The target is a bacterial XRE family transcriptional regulator.

Target sequence: MKSYEALNRAISRQTVEHARRLHVSTSLVHKWQEPSTDFTDSGAYNPLDRIETIIETALSLGVKPEDALAPIYYLAERFGQIVIPVPAIETSVTSVSAELLKTIQEFGDLASEASKALQDGKITWQEHDRINREAWELIRQVAVFLRRVEGAVKK

Starting binder: NLLEELEELAEEAKKAFDDDDDEEFIKTIIKAFKVALKIVQDYMSSSSGSDSESSLEELREFLKILLEILIMFFRHIDRVFRRNRQ

The two are predicted to dock like this:
């Protein structure tokens, strides 16, 4: 995920209210949600980009990782999250396969439900909305598994 | 080879989807589910002797095919719903 994409998701189309609370222009908050177009564009240094540069610079200067990453630890603590270092969490065929078995079973159940709905020829708004949400959740689960495995394969 | 079989079923499902053949599409999806289940069960039973890079690449290919099948399934349900609204 890119920094500007993360900011776009968090702001969630409420650019004016974020600009008001941050005491900055709406134009600047819009720029934070866009990729940089040149090196002189202040939007290329959105708040997440600046935090990332601080951390990278500290690491390149030999600061201990636990100190260099303190900005991440601070934000996580503020929002009741726990940061667990990811020292290449071992992604094995066994661990992904066990989680994936559950996902495939849920897919089978959803396919059976959809088959019955198609045979009856009557799908309510509630049934469509539920089947749609469950199908989207399964797609997201498989995409996450794929991302985990792709990361492991690259090394 | 189960992974090749799953690829063929994904192609069959795509053809049935494009042809608007609801019965063939659902039959093919059910077959694909059964093959996908066998693939995962095989991965779980063979984990003790794994060549991790080769096994991970097979799992990667499986997940790509599975994702395609799920997206087609979602599009099929949405398309059927839109017909019923008219």
């Amino acid at each position: 995920m890119k920094s500007y994409e993360a900011l776009n998701r968090a702001i969630s189309r409420q650019t004016v209210e974020h600009a008001r609370r941050l005491h900055v222009s709406t134009s600047l908050v819009h720029k934070w949600q866009e990729p940089s177009t040149d090196f002189t564009d202040s939007g290329a240094y959105n708040p997440l980009d600046r935090i990332e540069t601080i951390i990278e610079t500290a690491l390149s200067l030999g600061v201990k990782p636990e100190d260099a990453l303190a900005p991440i630890y601070y934000l996580a603590e503020r929002f009741g999250q726990i940061v667990i270092p990811v020292p290449a969490i071992e992604t094995s065929v066994t661990s992904v396969s066990a989680e994936l078995l559950k996902t495939i079973q849920e897919f089978g159940d959803l396919a059976s439900e959809a088959s019955k709905a198609l045979q009856d020829g009557k799908i309510t708004w509630q049934e469509h909305d539920r089947i749609n949400r469950e199908a989207w959740e399964l797609i997201r689960q498989v995409a996450v598994f794929l991302r985990r495995v792709e990361g492991a394969v690259k090394k | 080879n189960l992974l090749e079989e799953l690829e063929e079923l994904a192609e069959e499902a795509k053809k049935a989807f494009d042809d608007d053949d609801d019965e063939e599409f659902i039959k093919t999806i059910i077959k694909a589910f059964k093959v996908a289940l066998k693939i995962v069960q095989d991965y779980m039973s063979s984990s003790s002797g794994s060549d991790s890079e080769s096994s991970l690449e097979e799992l990667r290919e499986f997940l790509k095919i599975l994702l395609e099948i799920l997206i087609m399934f979602f599009r099929h349900i949405d398309r059927v719903f839109r017909r019923n609204r008219q």

All structures and binding effects here are model predictions, and experiments might show something different.

Step 1 makes four binder edits: Y to E at position 43, S to G at 55, F to W at 62 and K to E at 64. Predicted affinity is far lower, and no reliable complex emerges. In the starting design, Y43 and S55 graze the target's V93, while F62 lies against its L100 and K64 against its L146. The edits put acids beside nonpolar residues, enlarge a ring and add a helix-weakening glycine, and any of these could contribute.

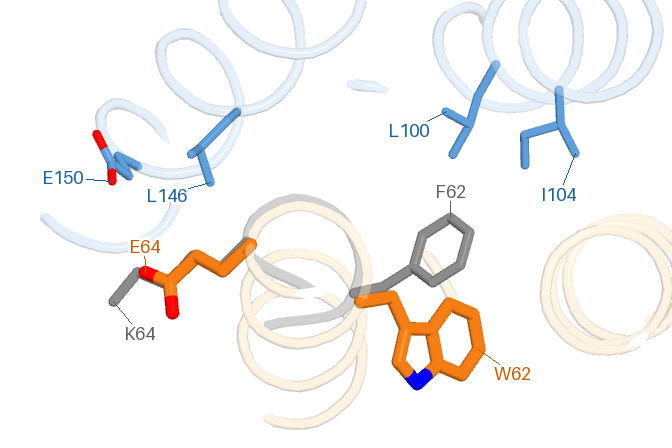
K to E at 64 and F to W at 62 near the target's L100, I104, L146 and E150, with old side chains gray, new ones orange and target residues blue. Here and below, any dashes link polar atoms that lie close in one sampled model; the text goes by what most predictions agree on, which may be fewer bonds.

Step 2 changes E to R at position 7, I to V at 26 and V to G at 40, and the variant is predicted to bind more weakly. Binder position 7 has no lasting target contact either way. I26 rests on the target's L118, whereas V26 only brushes its S115. In helix 2, V40 fits against the target's L100 and L101, a patch that glycine has no side chain to fill. Lost hydrophobic packing is a likely cause, though the edits are not separated.

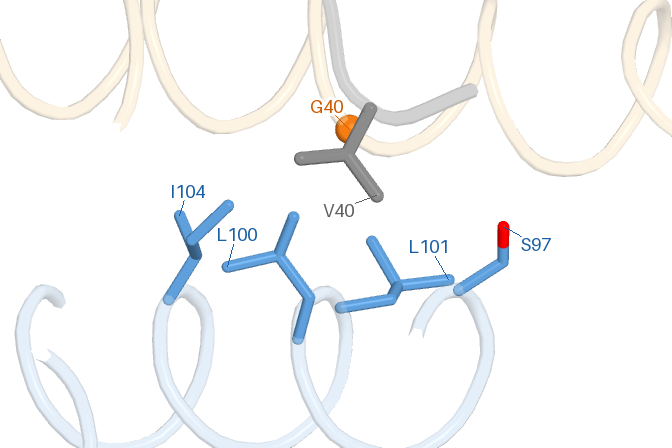
V to G at 40, beside the target's S97, L100, L101 and I104.

Step 3, L to I at position 67, is predicted to be very damaging. The binder's L67 sits in helix 3 against the target's I139 and V142, and with isoleucine the binder cannot be placed with confidence. The two residues are equally large and similarly greasy, but isoleucine branches next to the backbone, which suggests that shape matters here.

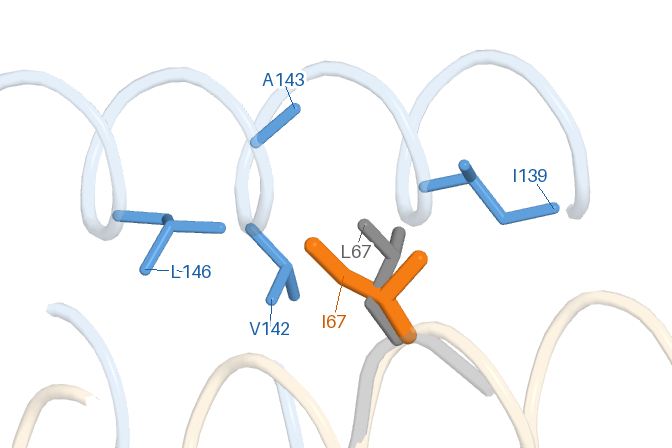
L to I at 67, with the target's I139, V142, A143 and L146.

Step 4 is L to F at position 59, which is inferior by the score. Leucine, early in the binder's helix 3, meets the target's V93, V96 and V149. Phenylalanine keeps those neighbors and also reaches L100, so the contacts alone don't explain the drop. A rigid ring may simply sit less comfortably among these valines.

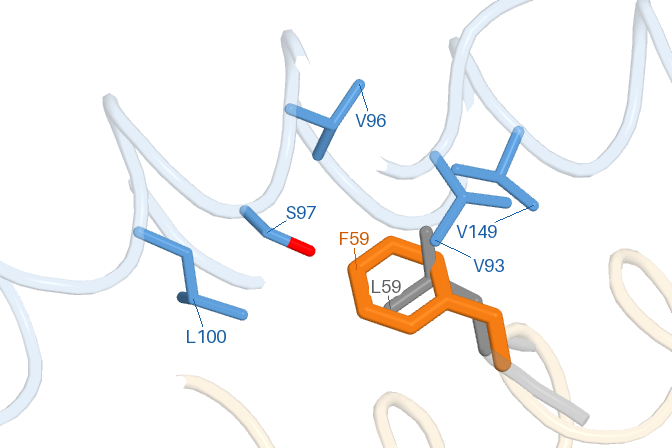
L to F at 59, among the target's V93, V96, S97, L100 and V149.

Step 5 combines R to S at position 60, L to A at 70, F to D at 74 and F to M at 81. The set is predicted to be severely harmful and gives no trustworthy binding geometry. In the incumbent, R60 meets the target's E150, L70 its F107, L138, I139 and V142, F74 its N132, A135 and I139, and F81 its I123, W125 and H128. Removing bulk along helix 3 while placing a charge on a largely nonpolar surface probably undermines the interface in several places.

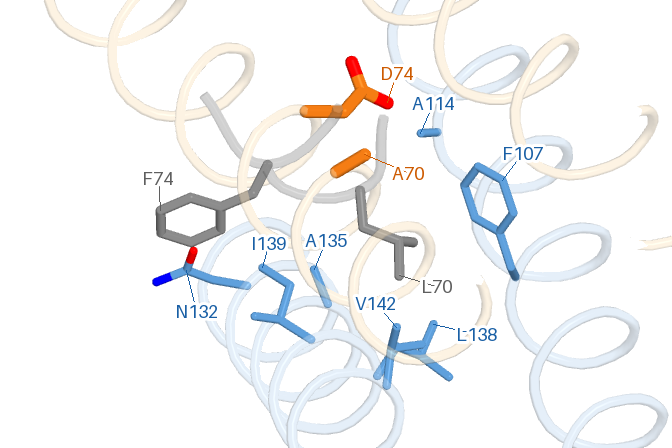
F to D at 74 and L to A at 70, laid onto the earlier pose, with the target's F107, A114, N132, A135, L138, I139 and V142.

With step 6, V to F at position 40, predicted affinity is much lower. The binder's valine nestles against the target's L100 and L101, while the phenylalanine variant has no dependable pose. Read alongside the glycine in step 2, this suggests a space suited to a small hydrophobic side chain.

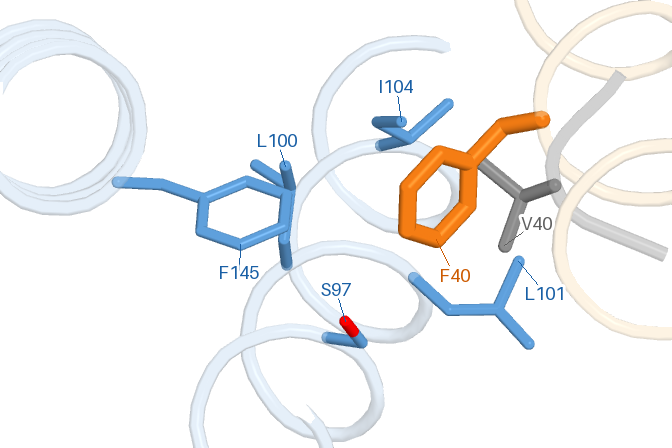
V to F at 40, near the target's S97, L100, L101, I104 and F145.

Step 7 tries F to W at position 62 alone, and the binder is predicted to bind far more weakly. F62 leans on the target's L100, and the model finds no convincing placement once it becomes tryptophan, perhaps because the larger ring does not fit. This edit could account for step 1 by itself, though that does not clear the other three.

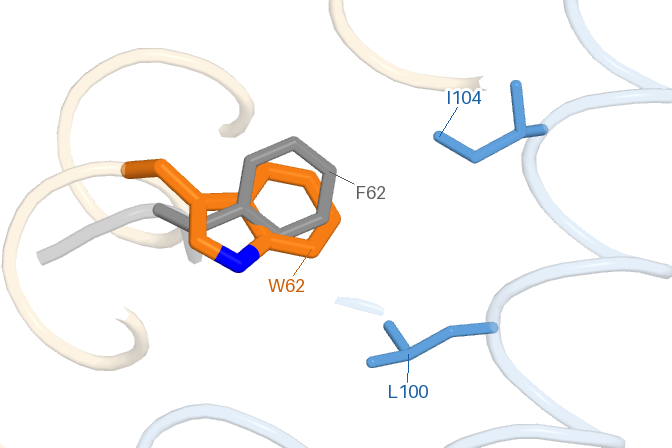
F to W at 62, next to the target's L100 and I104.

Step 8, S to T at position 47, is predicted to be tolerated, with essentially no change. This binder loop residue only skims the target's T94 as serine and has no regular partner as threonine, so little seems to depend on it. The starting design remains the incumbent.

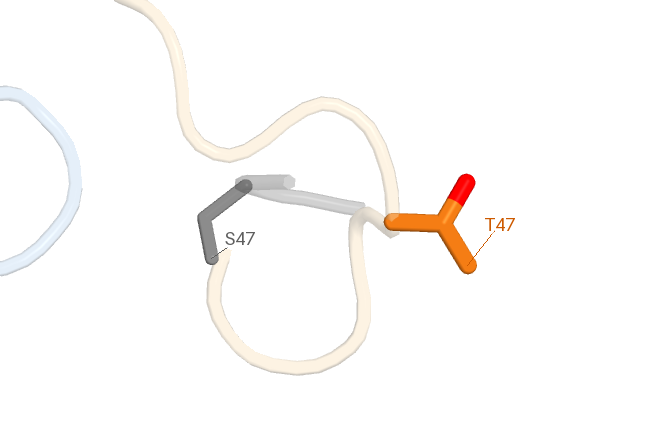
S to T at 47, with the old binder laid onto the new pose and no target residue close enough to draw.

Step 9 brings F to Y at position 33, L to F at 63 and I to N at 69. It is greatly inferior by the score, and the complex becomes uncertain. In the incumbent, F33 covers the target's I104, F107 and G108, L63 tucks among its L100, F145, L146 and V149, and I69 touches its F107. Polar groups at 33 and 69 could be costly to bury, and a ring at 63 could crowd its neighbors, but their shares are unknown.

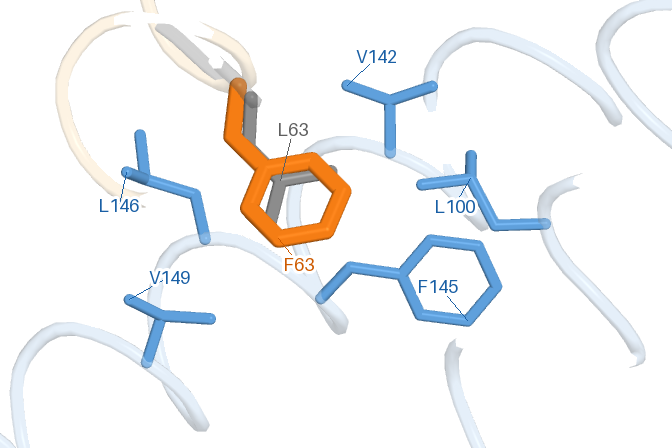
L to F at 63, with the target's L100, V142, F145, L146 and V149.

Step 10 changes I to F at position 30 and is predicted to be advantageous. Isoleucine, in the binder's helix 2, makes no consistent target contact, but phenylalanine reaches the target's A111 and S112. Such small residues plausibly leave a shallow surface for a ring to cover. That appears to outweigh the loss of binder I29's contact with target F107 and binder F73's with target A114. This design becomes the incumbent.

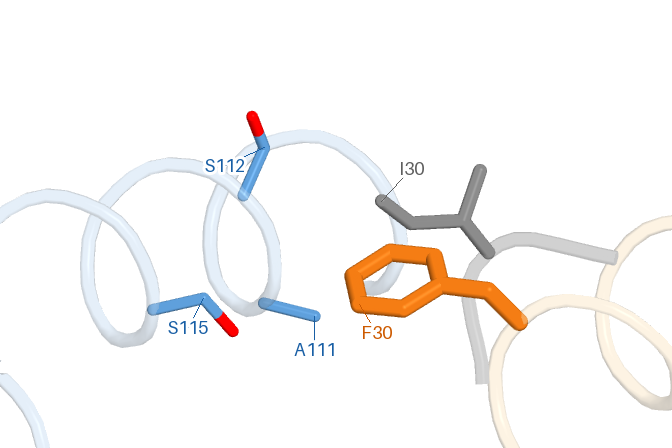
I to F at 30, beside the target's A111, S112 and S115.

Step 11 makes F to G at position 30, S to A at 55 and L to V at 70, and predicted affinity is much lower. Glycine gives up the ring's contact with the target's A111 and S112, and A55 no longer grazes its V93. The binder's shorter V70 keeps the target's F107 and I139 but trades V142 for L138. Given step 10, losing the ring probably explains part of the drop.

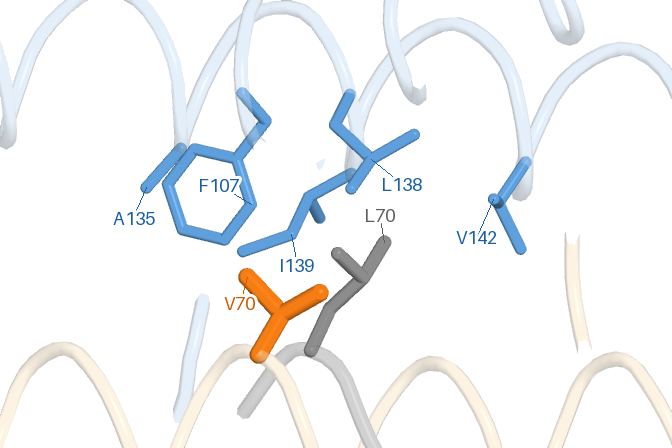
L to V at 70, with the target's F107, A135, L138, I139 and V142.

Step 12 changes D to N at position 22, L to M at 59 and N to S at 84. The result is predicted to bind more tightly. Binder positions 22 and 84 have no stable target contact before or after. M59 meets the same target residues as leucine, V93, V96 and V149, and the binder's F74 picks up the target's W136. Flexible methionine may settle where the ring of step 4 could not, but no edit is isolated. All three pass into the incumbent.

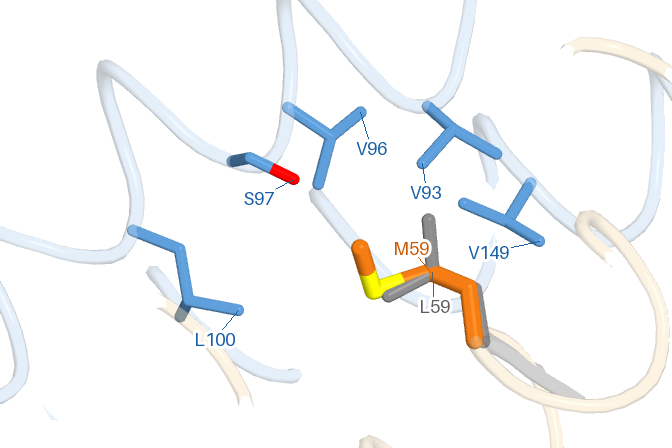
L to M at 59, among the target's V93, V96, S97, L100 and V149.

Step 13, M to H at position 44, is predicted to be very harmful. Methionine, late in the binder's helix 2, spans the target's S97, A98 and L101, and histidine keeps only the last two. Along the same helix, F30 loses the target's S112, F33 its G108 and V40 its S97. New hydrogen bonds from the binder's N22 to the backbone of target L118 and Q119 do not compensate. In this design, the more polar ring may shift how the helix sits.

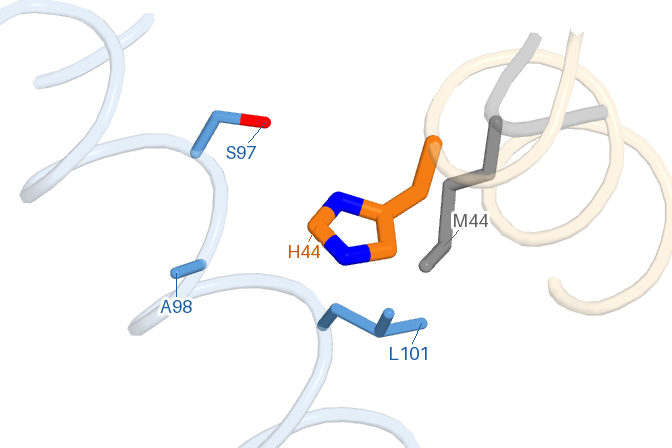
M to H at 44, with the old binder laid onto the new pose, near the target's S97, A98 and L101.

Step 14 combines A to L at position 10, A to M at 36, D to N at 42 and L to F at 66, and is superior by the score. Binder positions 10 and 42 stay clear of the target. A36 hardly reaches the target's I104, whereas M36 lies against its F107. F66 keeps leucine's contacts with the target's I104 and V142 and adds L100, T103 and F107. The binder's F74 also moves onto F107. Fuller packing around this target ring is a reasonable explanation, although the credit cannot be divided. All four edits join the incumbent.

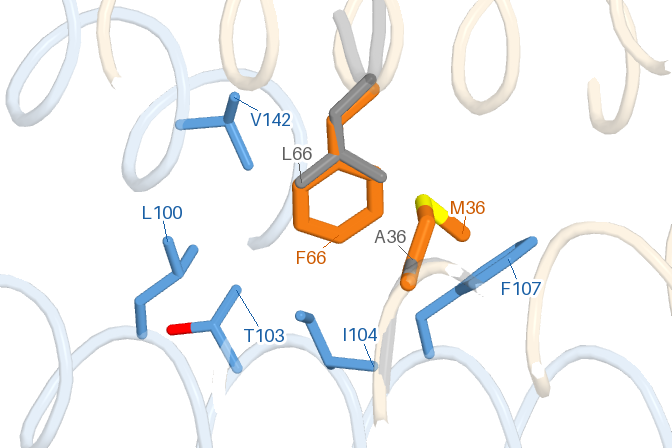
L to F at 66 and A to M at 36, with the target's L100, T103, I104, F107 and V142.

Step 15 makes I to V at position 26, K to R at 34 and M to H at 44. Together they are predicted to be harmless, with about the same result as the incumbent, which stays. Binder position 26 brushes the target's S115 either way, and 34 has no steady partner. H44 retains only the target's A98, while the binder's F33 gains its F107. The contacts leave the contrast with step 13 unexplained. The accompanying edits or those from step 14 may cushion the histidine, so its cost seems to depend on context.

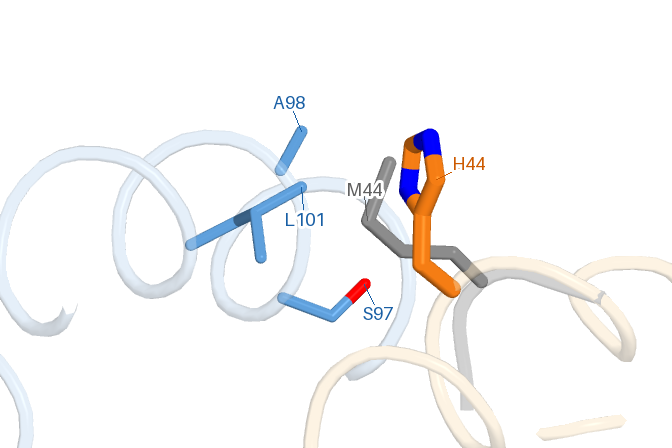
M to H at 44, beside the target's S97, A98 and L101.

The best design overall comes from step 14 and carries the edits of steps 10, 12 and 14. It is far superior to the start by the score, and its interface is modelled with confidence.

Final binder: NLLEELEELLEEAKKAFDDDDNEEFIKTIFKAFKVMLKIVQNYMSSSSGSDSESSLEEMREFLKIFLEILIMFFRHIDRVFRRSRQ

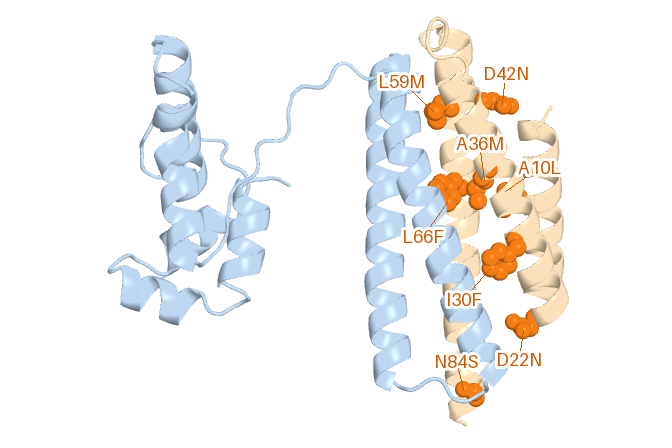
The whole final complex, with the target pale blue, the binder pale orange and side chains that differ from the start as orange spheres.

The predictions favor a long hydrophobic face built from binder helices 2 and 3. Around the target's L100, I104 and F107, they favor rings at binder positions 33, 62 and 66, methionine at 36 and a compact valine at 40. The clearest single gain is F30 over the target's A111 and S112. Methionine at 44 is the safer choice, and methionine or leucine suits 59. Binder leucines 63, 67 and 70 cover the target's stretch from I139 to V149, while F73, F74 and F81 extend the interface toward its W125. At the edges, the final model pairs binder R60 with target E150 in a salt bridge and binder D78 with target H128 in a hydrogen bond.

The predictions argue against phenylalanine at binder positions 40 or 59, tryptophan at 62 and isoleucine at 67. Less certainly, since those edits come in groups, they also disfavor shrinking the central hydrophobic residues or making them polar. Extra bulk looks useful where there is uncovered target surface, and risky where the fit already appears snug.